# Fitting a minibinder to a polar helical site on a transcriptional regulator

Arginine, lysine and glutamine are awkward to grip: their flexible carbon stems favor nonpolar cover, while their tips need water or a polar partner. This site, on a transcriptional regulator from Bacteria candidate phyla, mixes all three with threonines and small nonpolar patches. All structures and binding effects described here are computed, not measured.

Target sequence, possibly a single domain: MSEFNEFIDLTYSIKDRALLEDFLIGITTPKERLELVQRIKIMKRLIAGDPQQQIASDLGVGIATITRGSKELSQGRFKVLKELA

Starting binder, 94 residues: QYLIEDMGNGFYAIYDEKEDELYLVLKDDNGNELGKIKYEGEDAKIIIEYFKDPEKFAKFAKEMAEEFADDEDEKEVELAKAMKEAALERLKNQ

Structure prediction before any mutation:
């Protein structure tokens, strides 16, 4: 718990876009970055109200992955993405 | 207006026909809810159909168990495991 908070605090403290990008690239792999981007795509579709099976078919992912995202959304997460919708 | 199916090992599928909602629920021996997953609308209808076909149910249950394996909330992890066990039992009786 406190170790993840350290990550949050450090990331939040970086206000320069170039430094933030450098930090995030340095601590992730290319595969991890692709997974992050795909998760955001899934969440945007869920917020838009798309059925889970349609998202799964369109993005080529298992419906279980979409279901997990839907659970997180139902718990009140992703307020920032709801604001962009 | 609920259709309730006891799937074994404390795992239940509960369909609310009025609201078009499907609940996948894990309960302990005392009836306490240990975990719950909800589907709505078209998704509820699609997931219910998986339960009619043991092979489709097993594939769905396996994917759920894999996806939730490292979840922070142990309740959903245990639910996904119970669903996988129920699916394997149904395949044995196929």
């Amino acid at each position: 718990m406190s170790e993840f908070n350290e990550f949050i605090d450090l990331t939040y403290s970086i206000k320069d876009r170039a430094l933030l990008e450098d930090f995030l690239i340095g601590i992730t792999t290319p595969k991890e970055r692709l997974e992050l981007v795909q998760r955001i795509k899934i969440m945007k579709r869920l917020i838009a109200g798309d059925p889970q099976q349609q998202i799964a078919s369109d993005l080529g992912v298992g419906i279980a992955t979409i279901t997990r995202g839907s659970k997180e959304l139902s718990q009140g997460r992703f307020k920032v993405l709801k604001e962009l919708a | 207006q609920y259709l309730i199916e006891d799937m074994g090992n404390g795992f239940y599928a509960i369909y609310d026909e009025k609201e078009d909602e499907l609940y996948l629920v894990l309960k302990d021996d005392n009836g306490n809810e240990l975990g719950k997953i909800k589907y709505e609308g078209e998704d509820a209808k699609i997931i219910i159909e998986y339960f009619k076909d043991p092979e489709k149910f097993a594939k769905f249950a396996k994917e759920m168990a894999e996806e939730f394996a490292d979840d922070e909330d142990e309740k959903e992890v245990e639910l996904a495991k119970a669903m996988k066990e129920a699916a394997l039992e149904r395949l044995k009786n196929q």

Each design makes swaps in the current lead, initially the starting binder.

## 1. Tyr50Glu and Phe60His

Binder Tyr50 hydrogen-bonds to target Gln53, and binder Phe60, in helix 2, rests against target Ile63. This variant's predicted binding underperforms the lead's. It cannot be placed reliably, perhaps because both replacements are more polar and histidine covers isoleucine poorly.

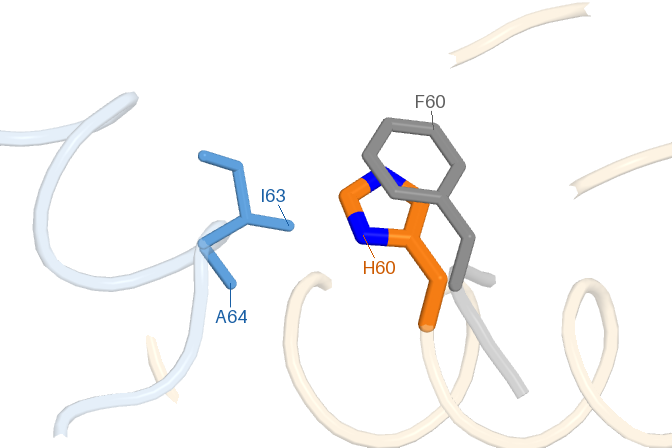
Phe60His beside target Ile63 and Ala64, with the old side chain gray, the new one orange and target residues blue. These views use one predicted model apiece and draw its polar contacts as dashes; the text goes by what most predictions agree on, which may be fewer bonds.

## 2. Ile37Leu and Asp71Tyr

Binder Ile37, on strand 4, grazes target Thr67, while the binder's loop residue Asp71 forms a salt bridge with target Arg68. The swaps are predicted to weaken binding. The docking becomes uncertain; losing the charge opposite the arginine is a plausible cause.

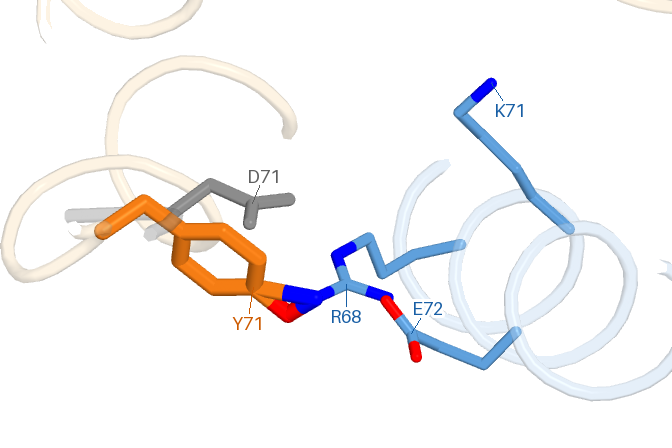
Asp71Tyr with target Arg68, Lys71 and Glu72.

## 3. Glu63Gln and Phe68Tyr

In binder helix 2, Glu63 skims target Gly62, Ile63 and Ala64, and Phe68 lies against target Arg68. The prediction is a loss. Both swaps are conservative, and with no dependable model of the complex, the cause is unclear.

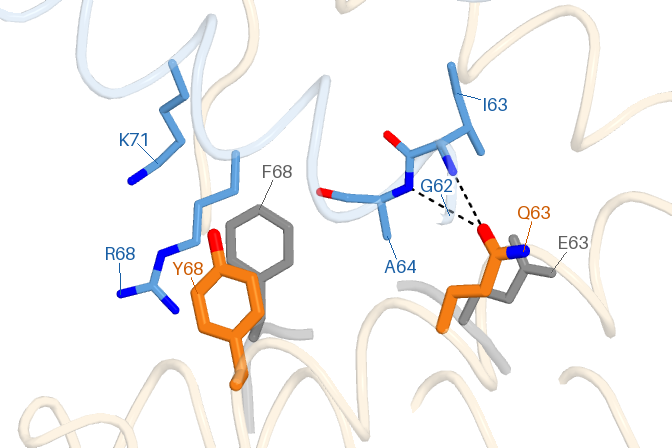
Glu63Gln and Phe68Tyr with target Gly62, Ile63, Ala64, Arg68 and Lys71.

## 4. Tyr50Phe and Glu63Asp

These swaps remove the binder hydroxyl bonded to target Gln53 and shorten the acid near target Gly62. Modelled binding falls short of the lead's. No clear binding mode emerges, and either change could be responsible.

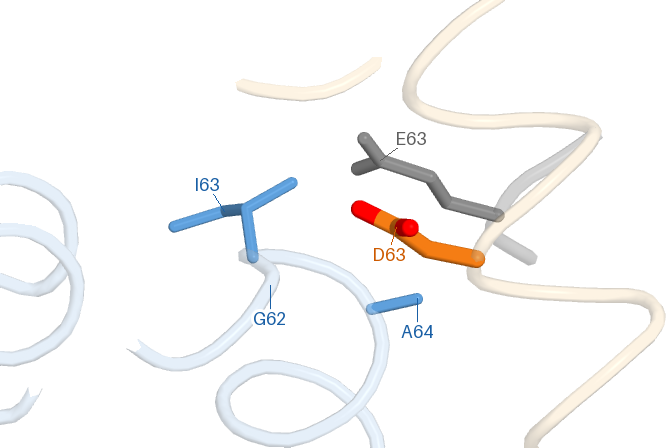
Glu63Asp near target Gly62, Ile63 and Ala64.

## 5. Ile46Tyr and Ile47Met

In binder helix 1, Ile46 contacts target Gln53 and Ile47 only just reaches target Ile63. The pair is predicted to improve binding, and becomes the current lead.

Tyr46 lies against target Gln53, and Met47 now presses on target Ile63. A ring offers glutamine a broad face and methionine has extra reach, so either may help. Binder Glu67 also gains a backbone hydrogen bond with target Arg68, although some packing against target Thr67 and Ala64 is lost.

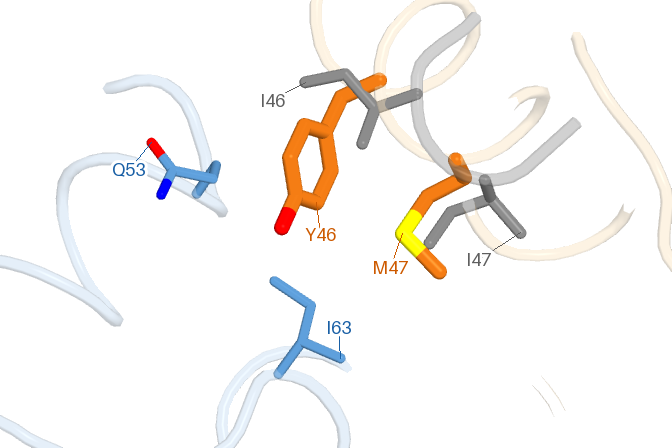
Ile46Tyr and Ile47Met with target Gln53 and Ile63.

## 6. Glu67Arg and Asp71Arg

Binder Glu67 pairs with target Arg39 and hydrogen-bonds to target Thr65; binder Asp71 pairs with target Arg68. The computed result is a loss. The binder shifts, neither new arginine holds a contact, and binder Phe60 leaves target Ile63. Repulsion from the target's arginines is the likely reason.

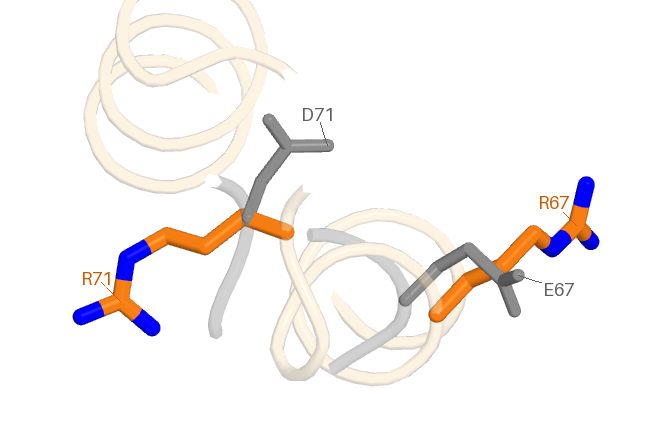
Glu67Arg and Asp71Arg, with the old binder laid onto the new pose and no target residue close enough to draw.

## 7. Tyr39Pro and Glu42Gln

Binder Tyr39, on strand 4, leans on target Gln52 and hydrogen-bonds to target Thr67; binder Glu42 touches target Pro51. Predicted binding falls far below the lead's. The binder has no credible placement. Proline lacks the ring's reach and its hydroxyl, and may also distort the strand.

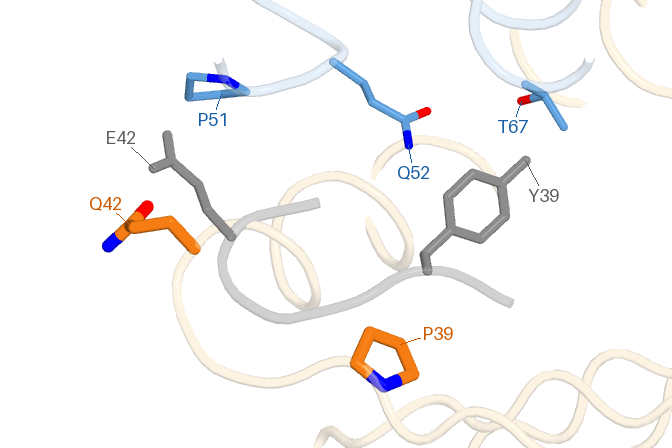
Glu42Gln and Tyr39Pro, laid onto the earlier design's pose, with target Pro51, Gln52 and Thr67.

## 8. Tyr50Ala and Met64Leu

In the current lead, binder Tyr50 sits against target Ile63, and binder Met64 covers target Ala64 and Thr67. These swaps are expected to weaken binding. Leu64 keeps methionine's partners, but Ala50 makes no lasting contact, and binder Asp43 trades a hydrogen bond to target Gln52 for one to the target Gln53 backbone. These changes do not single out a cause.

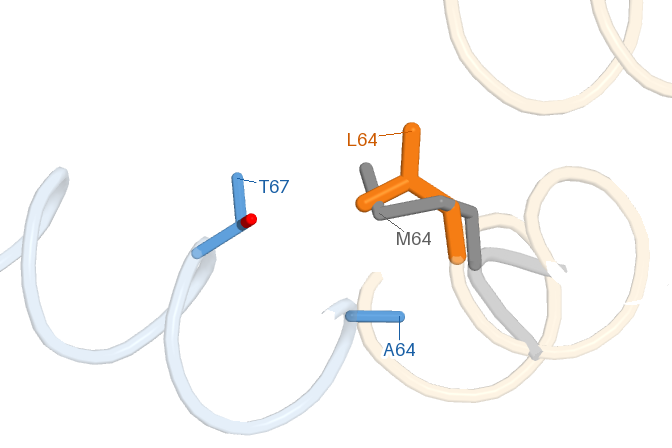
Met64Leu with target Ala64 and Thr67.

## 9. Met64Gln and Glu72Ile

Binder Met64 covers target Ala64 and Thr67, while Glu72, in a binder loop, brushes target Met1. The prediction is a large loss. The complex is left poorly defined, possibly because a polar amide is a bad match for the methyl groups that methionine covered.

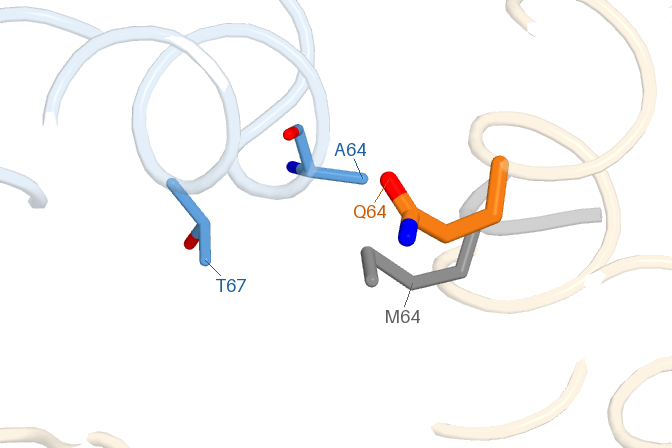
Met64Gln with target Ala64 and Thr67.

## 10. Glu33Val and Tyr50Ile

The binder's loop residue Glu33 has no persistent partner on the target, and binder Tyr50 contacts target Ile63. This variant outperforms the lead in predicted binding and replaces it. Neither new residue holds on to the target, so the contacts do not explain the gain.

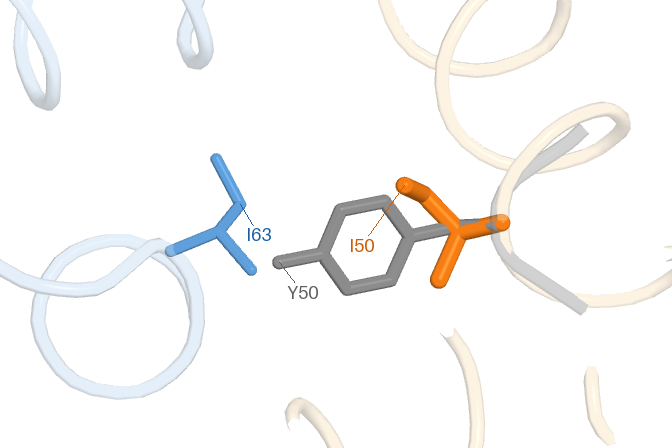
Tyr50Ile with target Ile63.

## 11. Tyr39Glu and Asp43Glu

Binder Tyr39 spans target Gln52 and Thr67, and Asp43, in binder helix 1, hydrogen-bonds to that glutamine's side chain and backbone. Binding is predicted to be much weaker. No reliable arrangement is found. The ring is gone, and the longer acid at 43 may overshoot its partner.

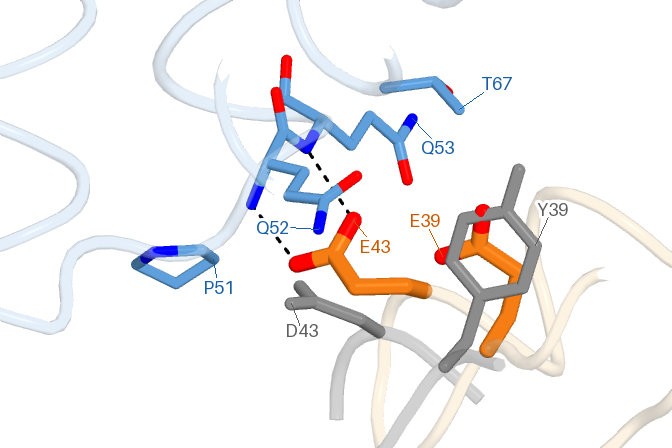
Asp43Glu and Tyr39Glu with target Pro51, Gln52, Gln53 and Thr67.

## 12. Ile37Val and Glu74Pro

Binder Ile37 grazes target Thr67, and Glu74, in binder helix 3, has no regular contact with the target. The prediction is a gain, and both swaps enter the current lead.

Val37 settles against target Lys71, while binder Phe60 loses a contact with target Ala64. The smaller side chain may let the strand approach the lysine. Pro74 stays off the interface, though it could stiffen the start of its helix.

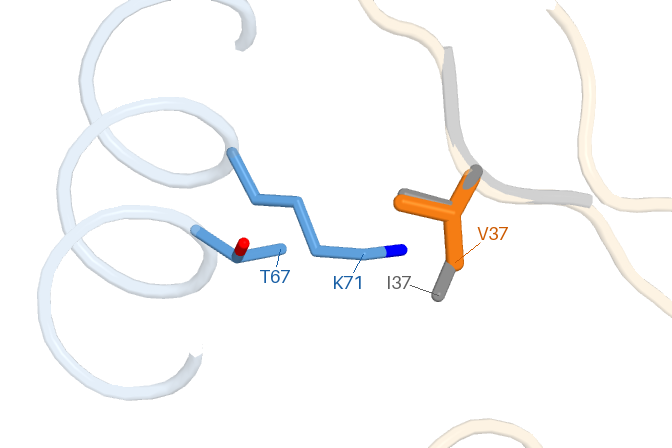
Ile37Val with target Thr67 and Lys71.

## 13. Tyr39Met and Glu67Ala

Binder Tyr39 hydrogen-bonds to target Thr67, and binder Glu67 engages target Arg39, Ala64, Thr65 and Arg68. Modelled binding trails the lead's by a wide margin. The binder's position becomes uncertain, probably because neither replacement can reproduce the old side chain's polar bonds.

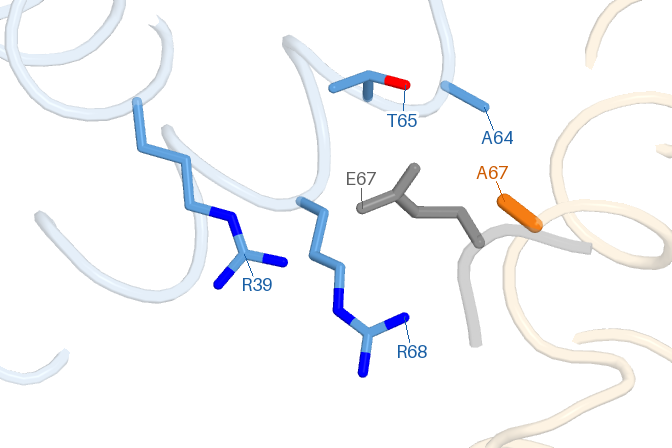
Glu67Ala with target Arg39, Ala64, Thr65 and Arg68.

## 14. Val37Trp and Glu67Tyr

Binder Val37 touches target Lys71, and binder Glu67 supplies the salt bridge to target Arg39. The pair is predicted to bind far worse. There is no trustworthy docking to inspect, but tyrosine gives up the charge and tryptophan may crowd the strand's contact.

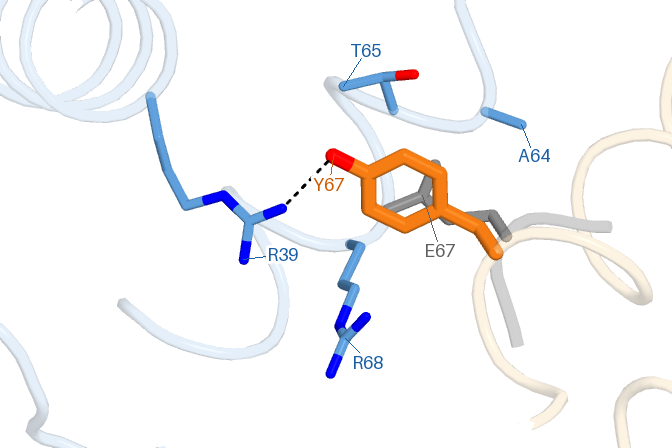
Glu67Tyr with target Arg39, Ala64, Thr65 and Arg68.

## 15. Val37Ile and Tyr46Val

Binder Val37 rests on target Lys71, and binder Tyr46 on target Gln53. The computed outcome is a loss. Val46 still meets the glutamine, but Ile37 only skims target Thr67 and Lys71, and binder Lys36 loses its backbone hydrogen bond with that lysine. This fits a preference for valine at 37, although losing the ring at 46 may also count.

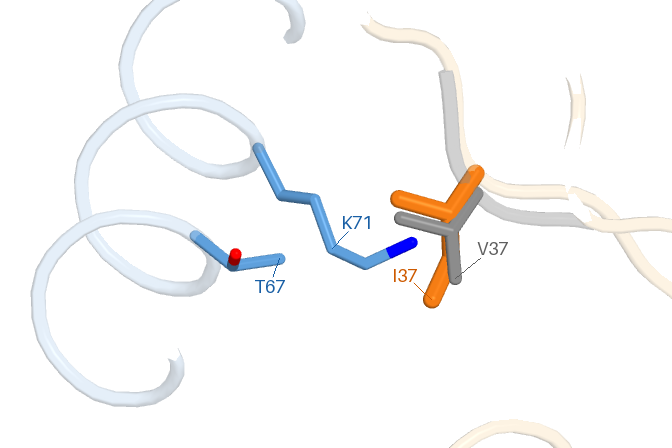
Val37Ile with target Thr67 and Lys71.

## 16. Tyr46Asp and Phe68Ile

Binder Tyr46 covers target Gln53, and binder Phe68 lies along target Arg68 and Lys71. Predicted binding is far poorer than the lead's. Asp46 hardly reaches the glutamine, Ile68 only brushes the arginine, and the binder Lys36 backbone bond disappears. The smaller side chains probably leave these long target residues poorly covered.

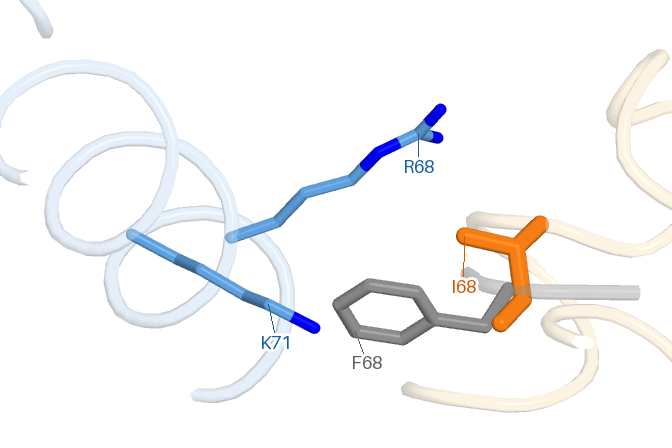
Phe68Ile with target Arg68 and Lys71.

## 17. Glu67Arg and Glu76Asp

Binder Glu67 pairs with target Arg39, and Glu76, in binder helix 3, pairs with target Lys71. The swaps are expected to weaken binding greatly. Asp76 keeps its salt bridge, whereas Arg67 puts positive charge beside target Arg39 and loses the hydrogen bond to target Thr65. That makes the charge reversal the likelier cause.

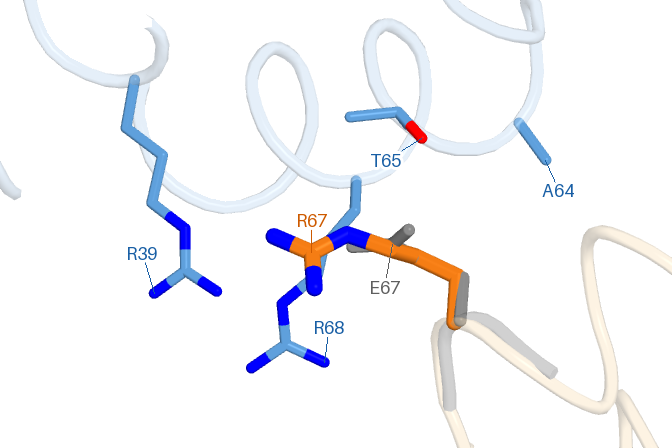
Glu67Arg with target Arg39, Ala64, Thr65 and Arg68.

## 18. Tyr46Arg and Phe68Ile

These swaps replace the binder ring on target Gln53 and the one on target Arg68 and Lys71. The prediction is a large loss. No convincing complex forms. As in design 16, the two rings go together, so their separate contributions are unknown.

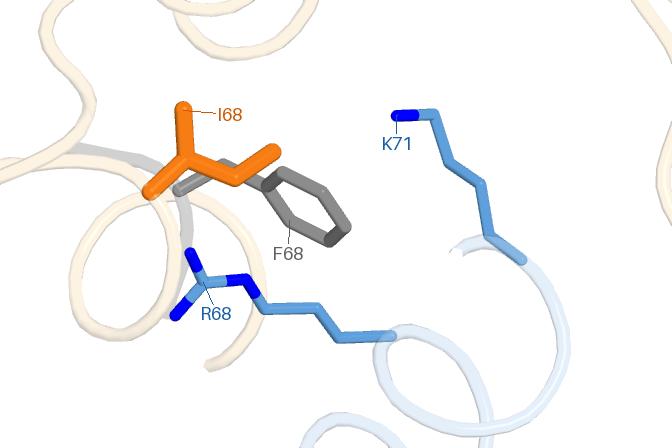
Phe68Ile beside target Arg68 and Lys71.

## 19. Lys36Arg and Glu42Met

Binder Lys36, on strand 4, hydrogen-bonds through its backbone to target Lys71, and binder Glu42 touches target Pro51. Modelled binding underperforms the lead's. Neither replacement maintains a contact. Arginine has the same backbone as lysine, so a small displacement of the strand may be involved.

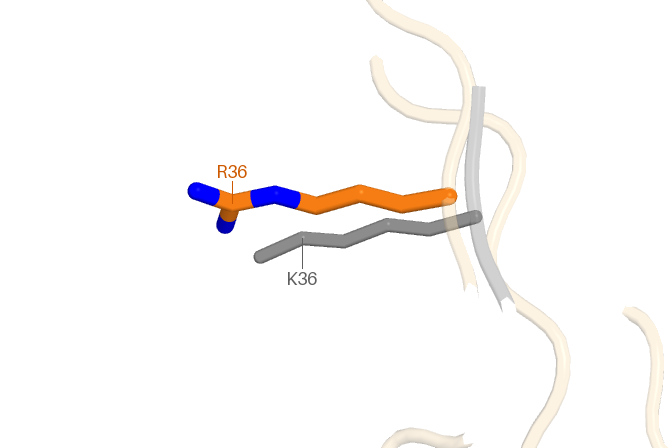
Lys36Arg, with no target residue close enough to draw.

## What the target wants from a binder

Design 12 is the best overall, with a confidently modelled interface and predicted binding far better than the starting binder's. It carries Glu33Val, Ile37Val, Ile46Tyr, Ile47Met, Tyr50Ile and Glu74Pro.

Final binder: QYLIEDMGNGFYAIYDEKEDELYLVLKDDNGNVLGKVKYEGEDAKYMIEIFKDPEKFAKFAKEMAEEFADDEDPKEVELAKAMKEAALERLKNQ

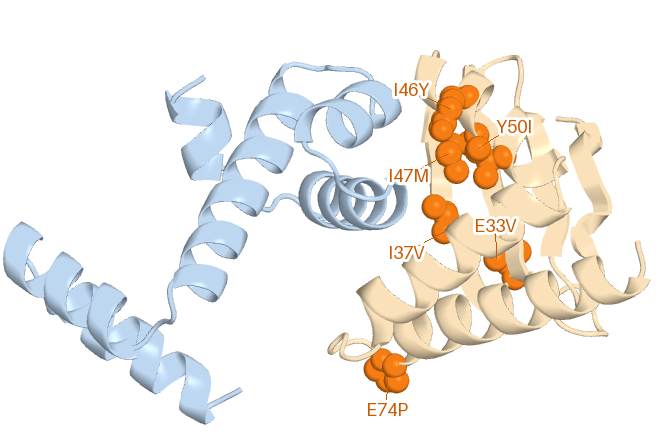
The final complex, with the target pale blue, the binder pale orange and side chains that differ from the start as orange spheres.

Because swaps came in pairs, preferences at single positions are inferences. The predictions favor acids at binder positions 67, 71 and 76, facing target Arg39, Arg68 and Lys71 respectively, and a short aspartate at 43 for target Gln52. They favor aromatic rings along the target's long polar side chains: binder Tyr39 on Gln52, with its hydrogen bond to target Thr67, binder Tyr46 on Gln53, and binder Phe68 on Arg68 and Lys71.

Nonpolar cover suits the remaining patches, with binder Phe60 over target Ile63 and binder Met64 over target Ala64 and Thr67. A compact valine at binder position 37 suits target Lys71, alongside the backbone bond from binder Lys36.

The predictions argue against positive charge opposite the target's arginines, polar groups over its nonpolar patches, bulk at binder position 37, and giving up the rings at 39, 46 and 68.